# Interface substitutions in a minibinder against uridine phosphorylase

Target, uridine phosphorylase from Nannocystis pusilla: MTITGVHQGLRVSVMGTGMGAASTEIAIVELCQCVERPVMIRCGSTGALQPGMGLGDLVISQAALRLENTTRFYVEDSYPAVADPQAVMALAAAADAIGQRWHVGVTATSPSFYAGQGRSIMGFPPREPDIVERLARQGVKNLEMETSCLLTLATLRGFSAGAVCAVYATRADDVFISPAQKDMAEKACIATGLGALHTLDEMERARGTRPIWHPGLGLKQRG

Starting binder, 63 residues: SISLVKVKEGQTASPDSVEVDSDDFEEVVREVYKHEEKKEQGDDLSDEAFMAAIRAKYGSSVN

Folding the sequences together gives this model.
């Protein structure tokens, strides 16, 4: 499902992308039949793995572990899922501008909500009950279910993509977000995603024919 | 979850996109986000019913 409108002079489509890498694959493949070079920002929810991360904090994925099998049909196992560095910077700037706490790092993209994220449910023991601890020791910031697919397919088609997710659960202290906190986190995540699209549009204009924007070019626009 | 896509004039991220004319597109995005979340719980409007409500609330009229 897709709705299109104008956000502060910028034409934006919002897409429901479902849950999991397979749903994300379908959405991206079909998007690319309509738009040649999209600029795409995922806004989602996530579990935080590191101490010092709180509920409602934003996590910006610079890269993702491909723990799902969807991307294996496109690239080899060692292929990195990497965000557009411009999108990472644009998301950071947008999060900072609204005063939200934010983090940047490596995301793990799991195909499984329960067992694949180390959740022990009666009758469904995980094969790796300590996966969260292992990923945290490796410096992984968060767990979610879609980002590696977005970043991998964006790299394959040569378009700009990034991801920002709001922390709905902290795995270190096993706390879940309340409905009131979730509403505020949702607003912050969406505002950050929309703000990043504006910054990416400015970067595109500023870089001209260069491969990417860099800080030496600045973002000076009359406003 | 949702994704936000910058598109060119005359483009949409899907041929079946609903066009809206709203001074607060961010609120439209929030409504989509909430719809996607409720769909996962199996306790919400169909996509067809939701999109019809969005068109009624935010769609442009010909005058």
């Amino acid at each position: 499902m897709t709705i299109t409108g104008v956000h502060q002079g910028l034409r934006v489509s919002v897409m429901g992308t479902g849950m999991g890498a397979a749903s994300t694959e379908i959405a991206i493949v079909e998007l690319c039949q309509c738009v040649e070079r999209p600029v795409m920002i995922r806004c989602g929810s996530t579990g935080a793995l590191q101490p010092g991360m709180g509920l409602g904090d934003l996590v910006i994925s610079q890269a993702a572990l491909r723990l799902e099998n969807t991307t294996r049909f496109y690239v080899e196992d060692s292929y990195p899922a990497v965000a557009d560095p411009q999108a990472v910077m644009a998301l950071a700037a947008a999060a900072d501008a609204i005063g939200q706490r934010w983090h940047v790092g490596v995301t793990a993209t799991s195909p499984s909500f329960y067992a694949g994220q180390g959740r022990s449910i009666m009758g469904f023991p995980p094969r790796e009950p300590d996966i969260v601890e292992r990923l945290a020791r490796q410096g992984v910031k968060n767990l979610e279910m879609e980002t590696s697919c977005l970043l991998t397919l964006a790299t394959l088609r040569g378009f700009s993509a990034g991801a920002v997710c709001a922390v709905y659960a902290t795995r270190a202290d096993d706390v879940f977000i309340s409905p009131a906190q979730k509403d505020m986190a949702e607003k912050a995540c969406i505002a950050t995603g929309l703000g990043a699209l504006h910054t990416l549009d400015e970067m595109e204009r500023a870089r001209g024919t260069r491969p990417i924007w860099h800080p030496g070019l600045g973002l000076k626009q009359r406003g | 979850s949702i994704s936000l896509v910058k598109v060119k004039e005359g483009q949409t991220a899907s041929p079946d996109s609903v066009e809206v004319d709203s001074d607060d597109f961010e609120e439209v995005v929030r409504e989509v986000y909430k719809h996607e979340e409720k769909k996962e719980q199996g306790d919400d409007l169909s996509d067809e019913a939701f999109m019809a409500a969005i068109r009624a609330k935010y769609g442009s009229s010909v005058n």

The binder's first strand pairs with two target strands, around target S13–M15 and V39–C43. A long binder loop then follows target R11, S13 and T2–T4. Helix 1 lies across target V14 and the target helix bearing K182–L194, while helix 2 covers target M1 and I3.

All structures and outcomes here are computed predictions, not laboratory measurements. Each mutant is built on and compared with the reference, the best design so far. Residues belong to the binder unless marked as the target's.

## The first strand and adjoining loop

For this binder, L4F+V7I+K8F+E19G is predicted to hinder binding severely. F4 keeps leucine's contacts and also reaches target V12, I190 and L197. However, I7 and F8 lose their backbone hydrogen bonds to target R11, and G19 loses a salt bridge to the same arginine. Releasing target R11 or crowding the pocket around position 4 could be responsible, but no substitution is isolated.

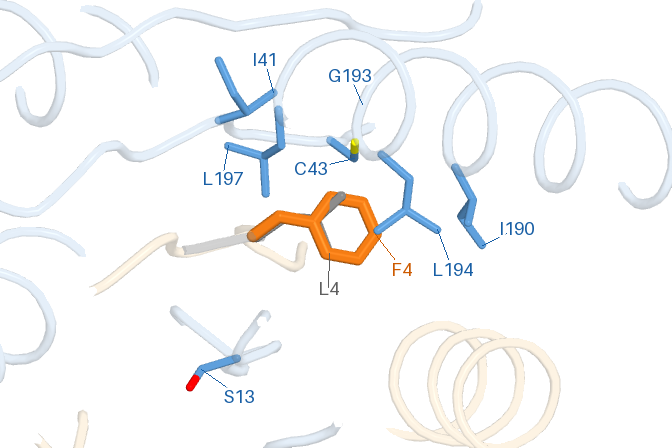
L4F, with the old side chain gray and the new one orange, among target I41, C43, I190, L194 and L197 in blue. These views use one predicted model apiece and draw its polar contacts as dashes; the text follows the consensus of the predictions, so the two can differ.

The T12S mutant is expected to bind about as well as the reference. Threonine rests against target T4, whereas serine hydrogen-bonds to target T4 and R11. These polar contacts may simply offset the lost methyl group, and the substitution is not retained.

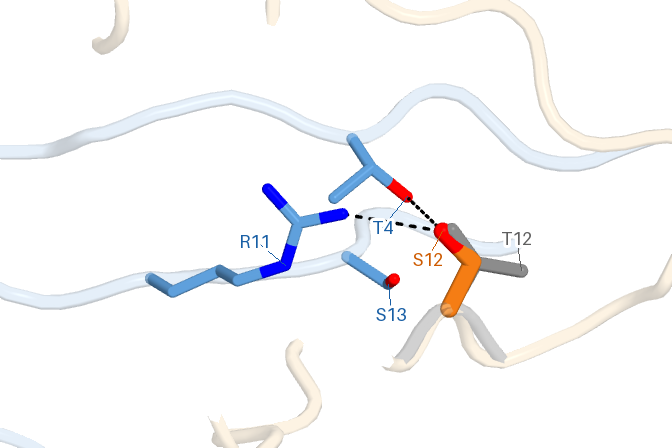
T12S beside target T4, R11 and S13.

## Helix 1 and the neighbouring strands

With E36S, the modelled complex seems just as tightly bound. Glutamate lies against target M1 and G16, while the shorter serine only grazes target G16. That packing appears dispensable, and the reference stands.

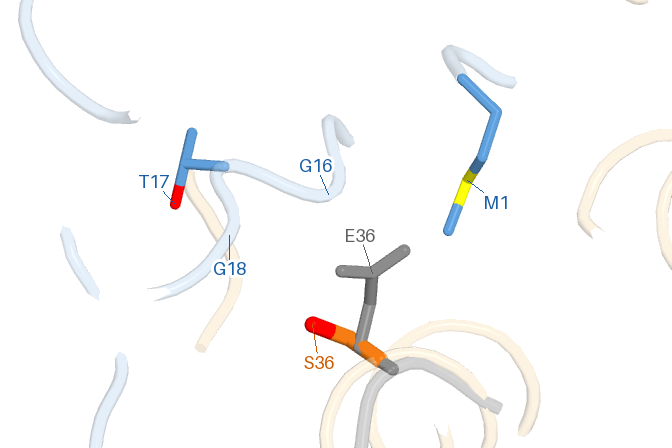
E36S near target M1, G16, T17 and G18.

V5L+V32L+Y33W+E37W is predicted to be an equally effective binder. L5 preserves the strand pairing, and L32 exchanges target M1 for target M15. W33 keeps a hydrogen bond to target Y168 and extends to target C43, G44 and C189. W37 replaces a salt bridge to target K182 with packing, while V7 and Q11 lose their bonds to target R11. Gains and losses may cancel, and none of these substitutions is kept.

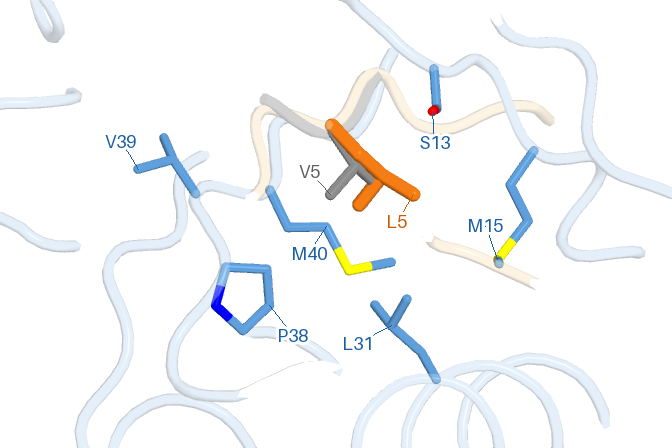
V5L among target S13, M15, L31 and M40.

Following F25Y, the complex is predicted to be more stable. The ring still sits against target G5, V6, H7 and V12, and the new hydroxyl hydrogen-bonds to the backbone of target I3, V12 and V14. Tyrosine probably suits this site because it satisfies backbone polar groups while preserving aromatic packing. This mutant becomes the reference.

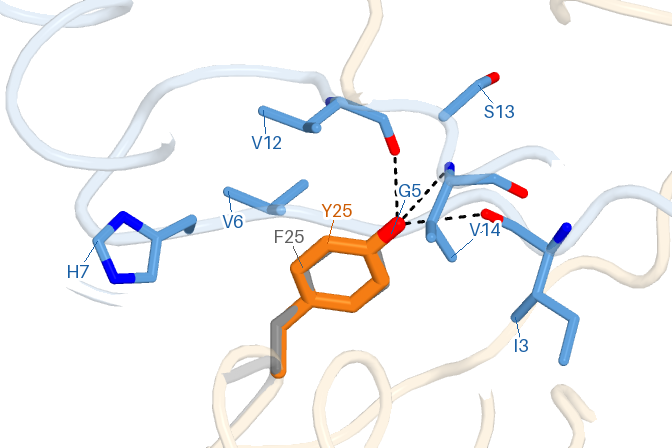
F25Y among target I3, G5, H7, V12 and V14.

## The loop and outer helical positions

For Q11E+T12S+K38A+M51L, computed binding improves relative to the reference. E11 keeps its backbone bond to target R11 and adds contact with target V35, while S12 hydrogen-bonds to target T4 and R11. Position 38 has no persistent target contact before or after, and L51 covers target M1 and I3 as methionine does. A better-seated loop is plausible, but T12S alone is neutral in the starting design and the others are not tested singly. All four are carried forward with Y25.

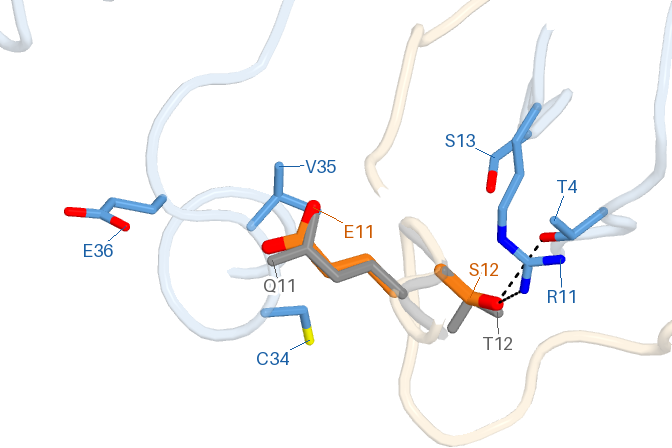
Q11E and T12S near target T4, R11 and V35.

Q41E is predicted to hinder binding. Glutamine scarcely reaches target K182, whereas glutamate forms a salt bridge with it. Meanwhile, E37 loses its own bridge to that lysine, and K8 loses its backbone bond to target R11. The new charge may therefore compete for a partner that is already engaged.

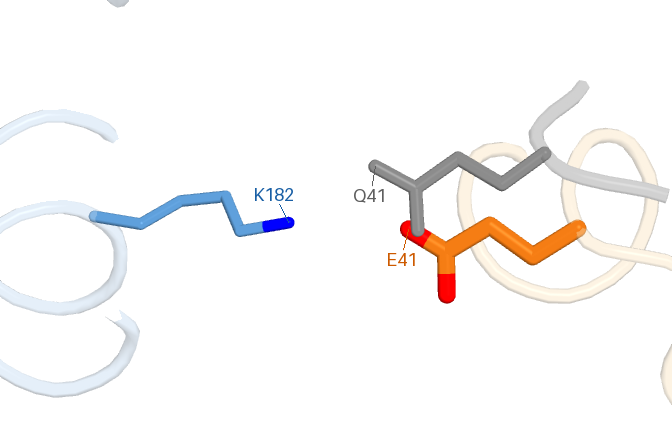
Q41E beside target K182.

## Strand pairing and nearby packing

The V5Q mutant is expected to bind less avidly than the reference. Glutamine keeps the strand pairing and adds hydrogen bonds to target S13, but gives up valine's contacts with target M15 and P38. S12 also loses its bonds to target T4 and R11. A polar amide probably fits poorly in the nonpolar patch formed by target M15, L31 and M40.

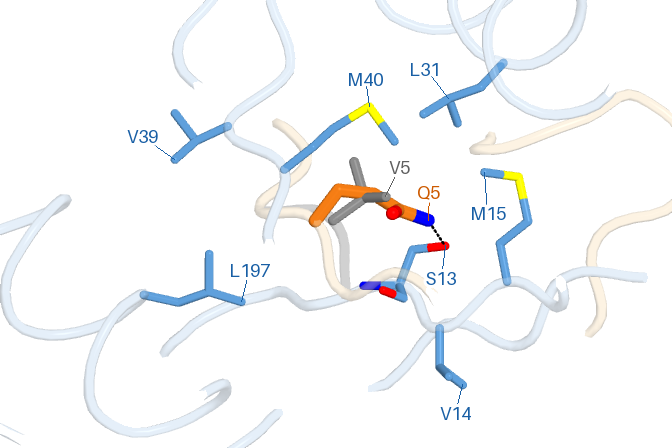
V5Q among target S13, M15, L31 and M40.

With V20L, the modelled complex seems as tightly bound as before. Both residues touch target I3 and pair with the backbone of target T4, so the extra carbon appears to add little. V20 stays.

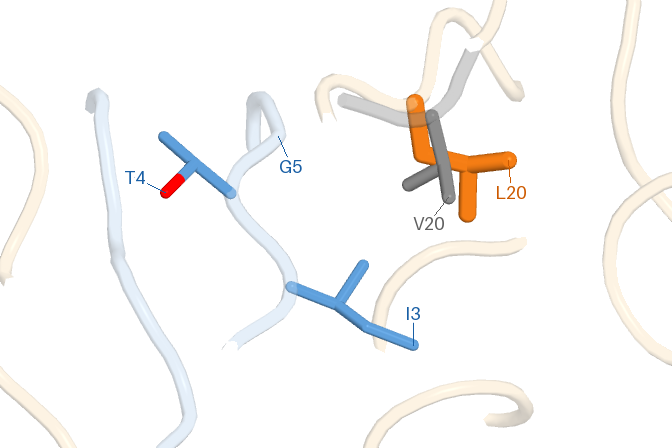
V20L alongside target I3, T4 and G5.

As a variant of the reference, E26A is predicted to bind equally well. Glutamate lies against target A191 and L194, whereas alanine only brushes this helix and target H7. The long side chain seems to contribute little, and the reference is unchanged.

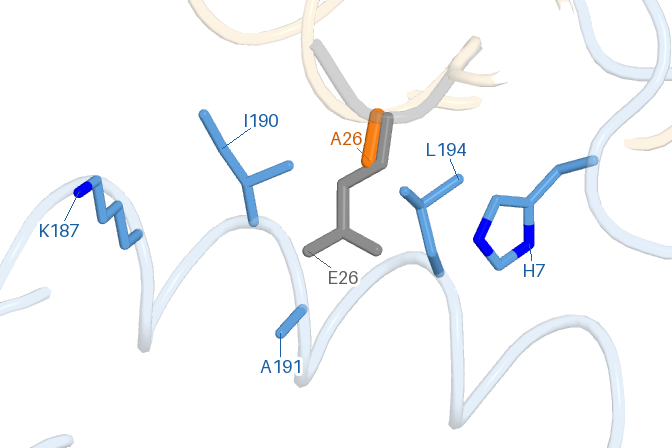
E26A near target H7, I190, A191 and L194.

Following S3T+V5I+A13L+Y25H, the computed complex is less stable. T3 adds a hydrogen bond to target T17, while I5 loses contact with target P38 and M40. L13 gains packing but forfeits the backbone bond to target S13. H25 bonds to the backbone of target G5 and V12, losing tyrosine's link to target I3. V7 and K8 also release target R11, so several causes are possible.

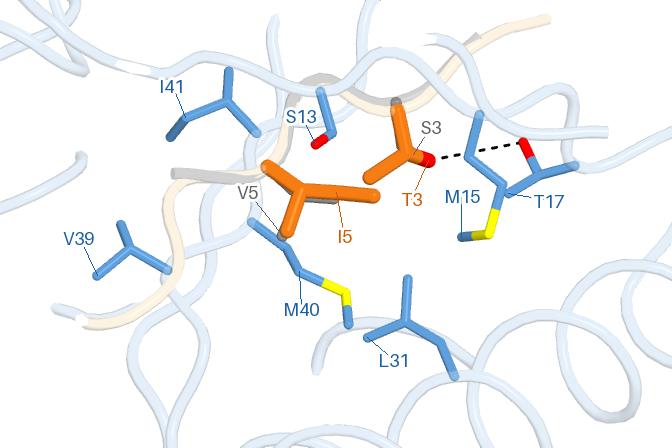
V5I and S3T near target S13, M15, T17, L31 and M40.

## The central loop and helix 1

For S12R+A13F+D16A+V18I, predicted binding weakens. R12 loses serine's hydrogen bonds to target T4 and R11. F13 trades the backbone bond to target S13 for packing against target T2, S13, L31 and V35. Position 16 remains peripheral, and I18 keeps its backbone pairing while adding contact with target I3. The lost loop bonds may outweigh the added packing.

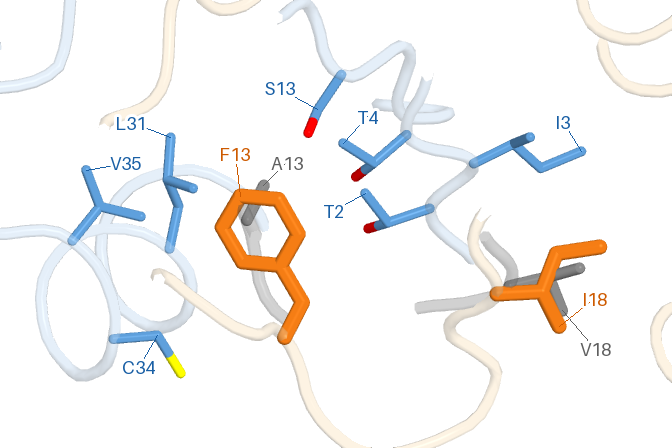
A13F and V18I near target T2, I3, S13 and L31, with the old binder laid onto the new pose.

For this binder, K34Q is predicted to be binding-neutral. Salt bridges to target D183 and E186 give way to a hydrogen bond and packing with target E186. A neutral polar group apparently suffices here, although the reference keeps K34.

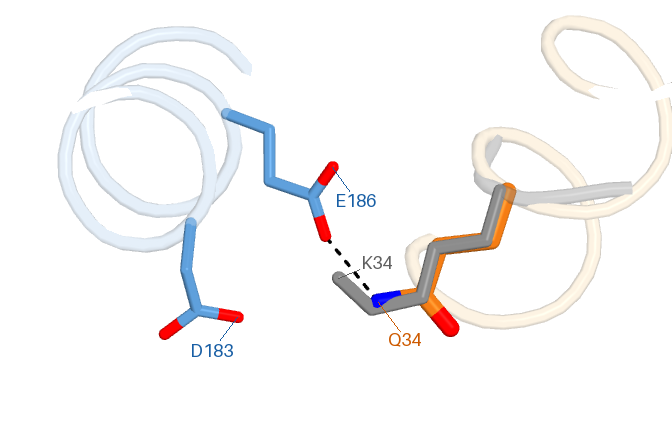
K34Q beside target D183 and E186.

The V32T mutant is expected to bind about as well as the reference. Valine touches target M1, I3 and V14, and threonine retains only the last of these. Its similar branched shape may explain the tolerance, along with a new contact between H35 and target M1. V32 stays.

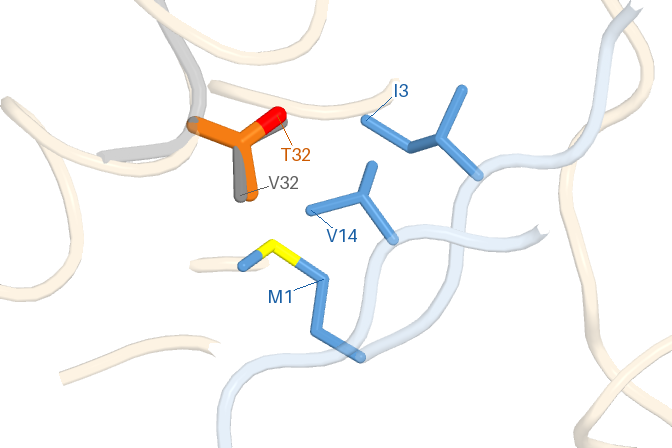
V32T near target M1, I3 and V14.

With A13F alone, the modelled complex seems more loosely bound. The ring again reaches target T2, L31 and V35, and the backbone bond to target S13 again disappears. S3, V5 and K8 also lose contacts with target M40, P38 and R11, respectively. Bulk here probably displaces the loop, consistent with both weaker combinations that carry leucine or phenylalanine at this position.

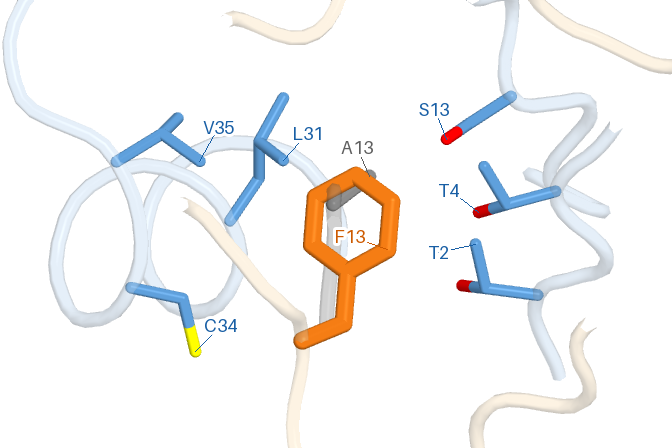
A13F near target T2, S13, L31 and V35, with the old binder superimposed on the new pose.

## The strand pocket and helical contacts

L4I+Y25F+R30G+I54Y is predicted to be a weaker binder. I4 keeps leucine's contacts and adds packing with target I41 and L197, while Y54 still touches target I3. F25 loses the hydroxyl's bonds to the backbone of target I3 and V12. G30 gives up most of arginine's contact with target K187 and I190, and glycine generally destabilizes helices. Reversing the favorable F25Y substitution probably contributes, though the other three may matter too.

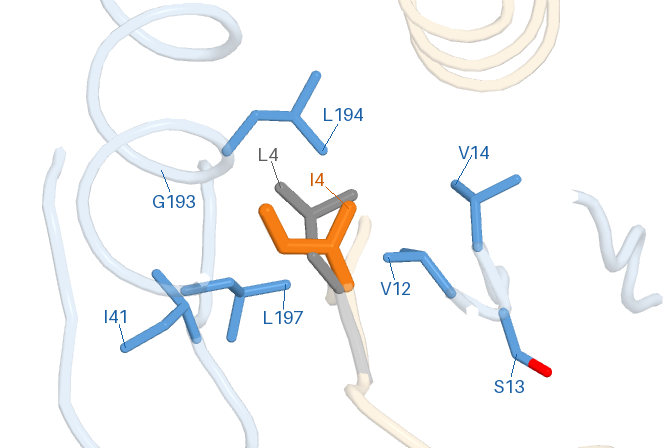
L4I among target V14, I41, G193, L194 and L197.

## The interface as a whole

The best design is the starting binder with Q11E+T12S+F25Y+K38A+M51L. It is predicted to bind better than the start, and its interface is modelled with confidence.

Final binder: SISLVKVKEGESASPDSVEVDSDDYEEVVREVYKHEEAKEQGDDLSDEAFLAAIRAKYGSSVN

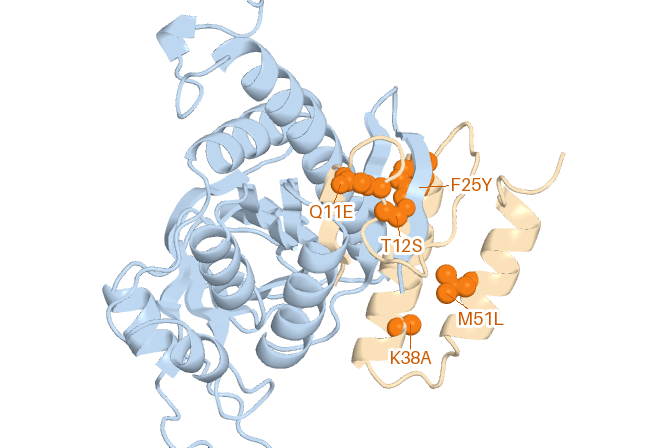
The final complex, with the target pale blue, the binder pale orange and side chains that differ from the start as orange spheres.

The predictions favor a binder strand paired on both edges, with aliphatic side chains at I2, L4 and V5, and K6 facing target D201 and E204. In the loop, they favor a small residue at position 13 and preserved hydrogen bonds to target T4, R11 and S13. The clearest single gain is tyrosine at position 25, which combines ring packing with bonds to the target backbone. E11, S12, A38 and L51 are supported only as a group, while positions 20, 26, 32, 34 and 36 tolerate the substitutions tried.

The predictions disfavor glutamine at position 5, bulk at position 13 and a further acidic residue at position 41. On this target, added hydrophobic contact generally fails to improve modelled binding when it comes at the expense of the loop's hydrogen bonds.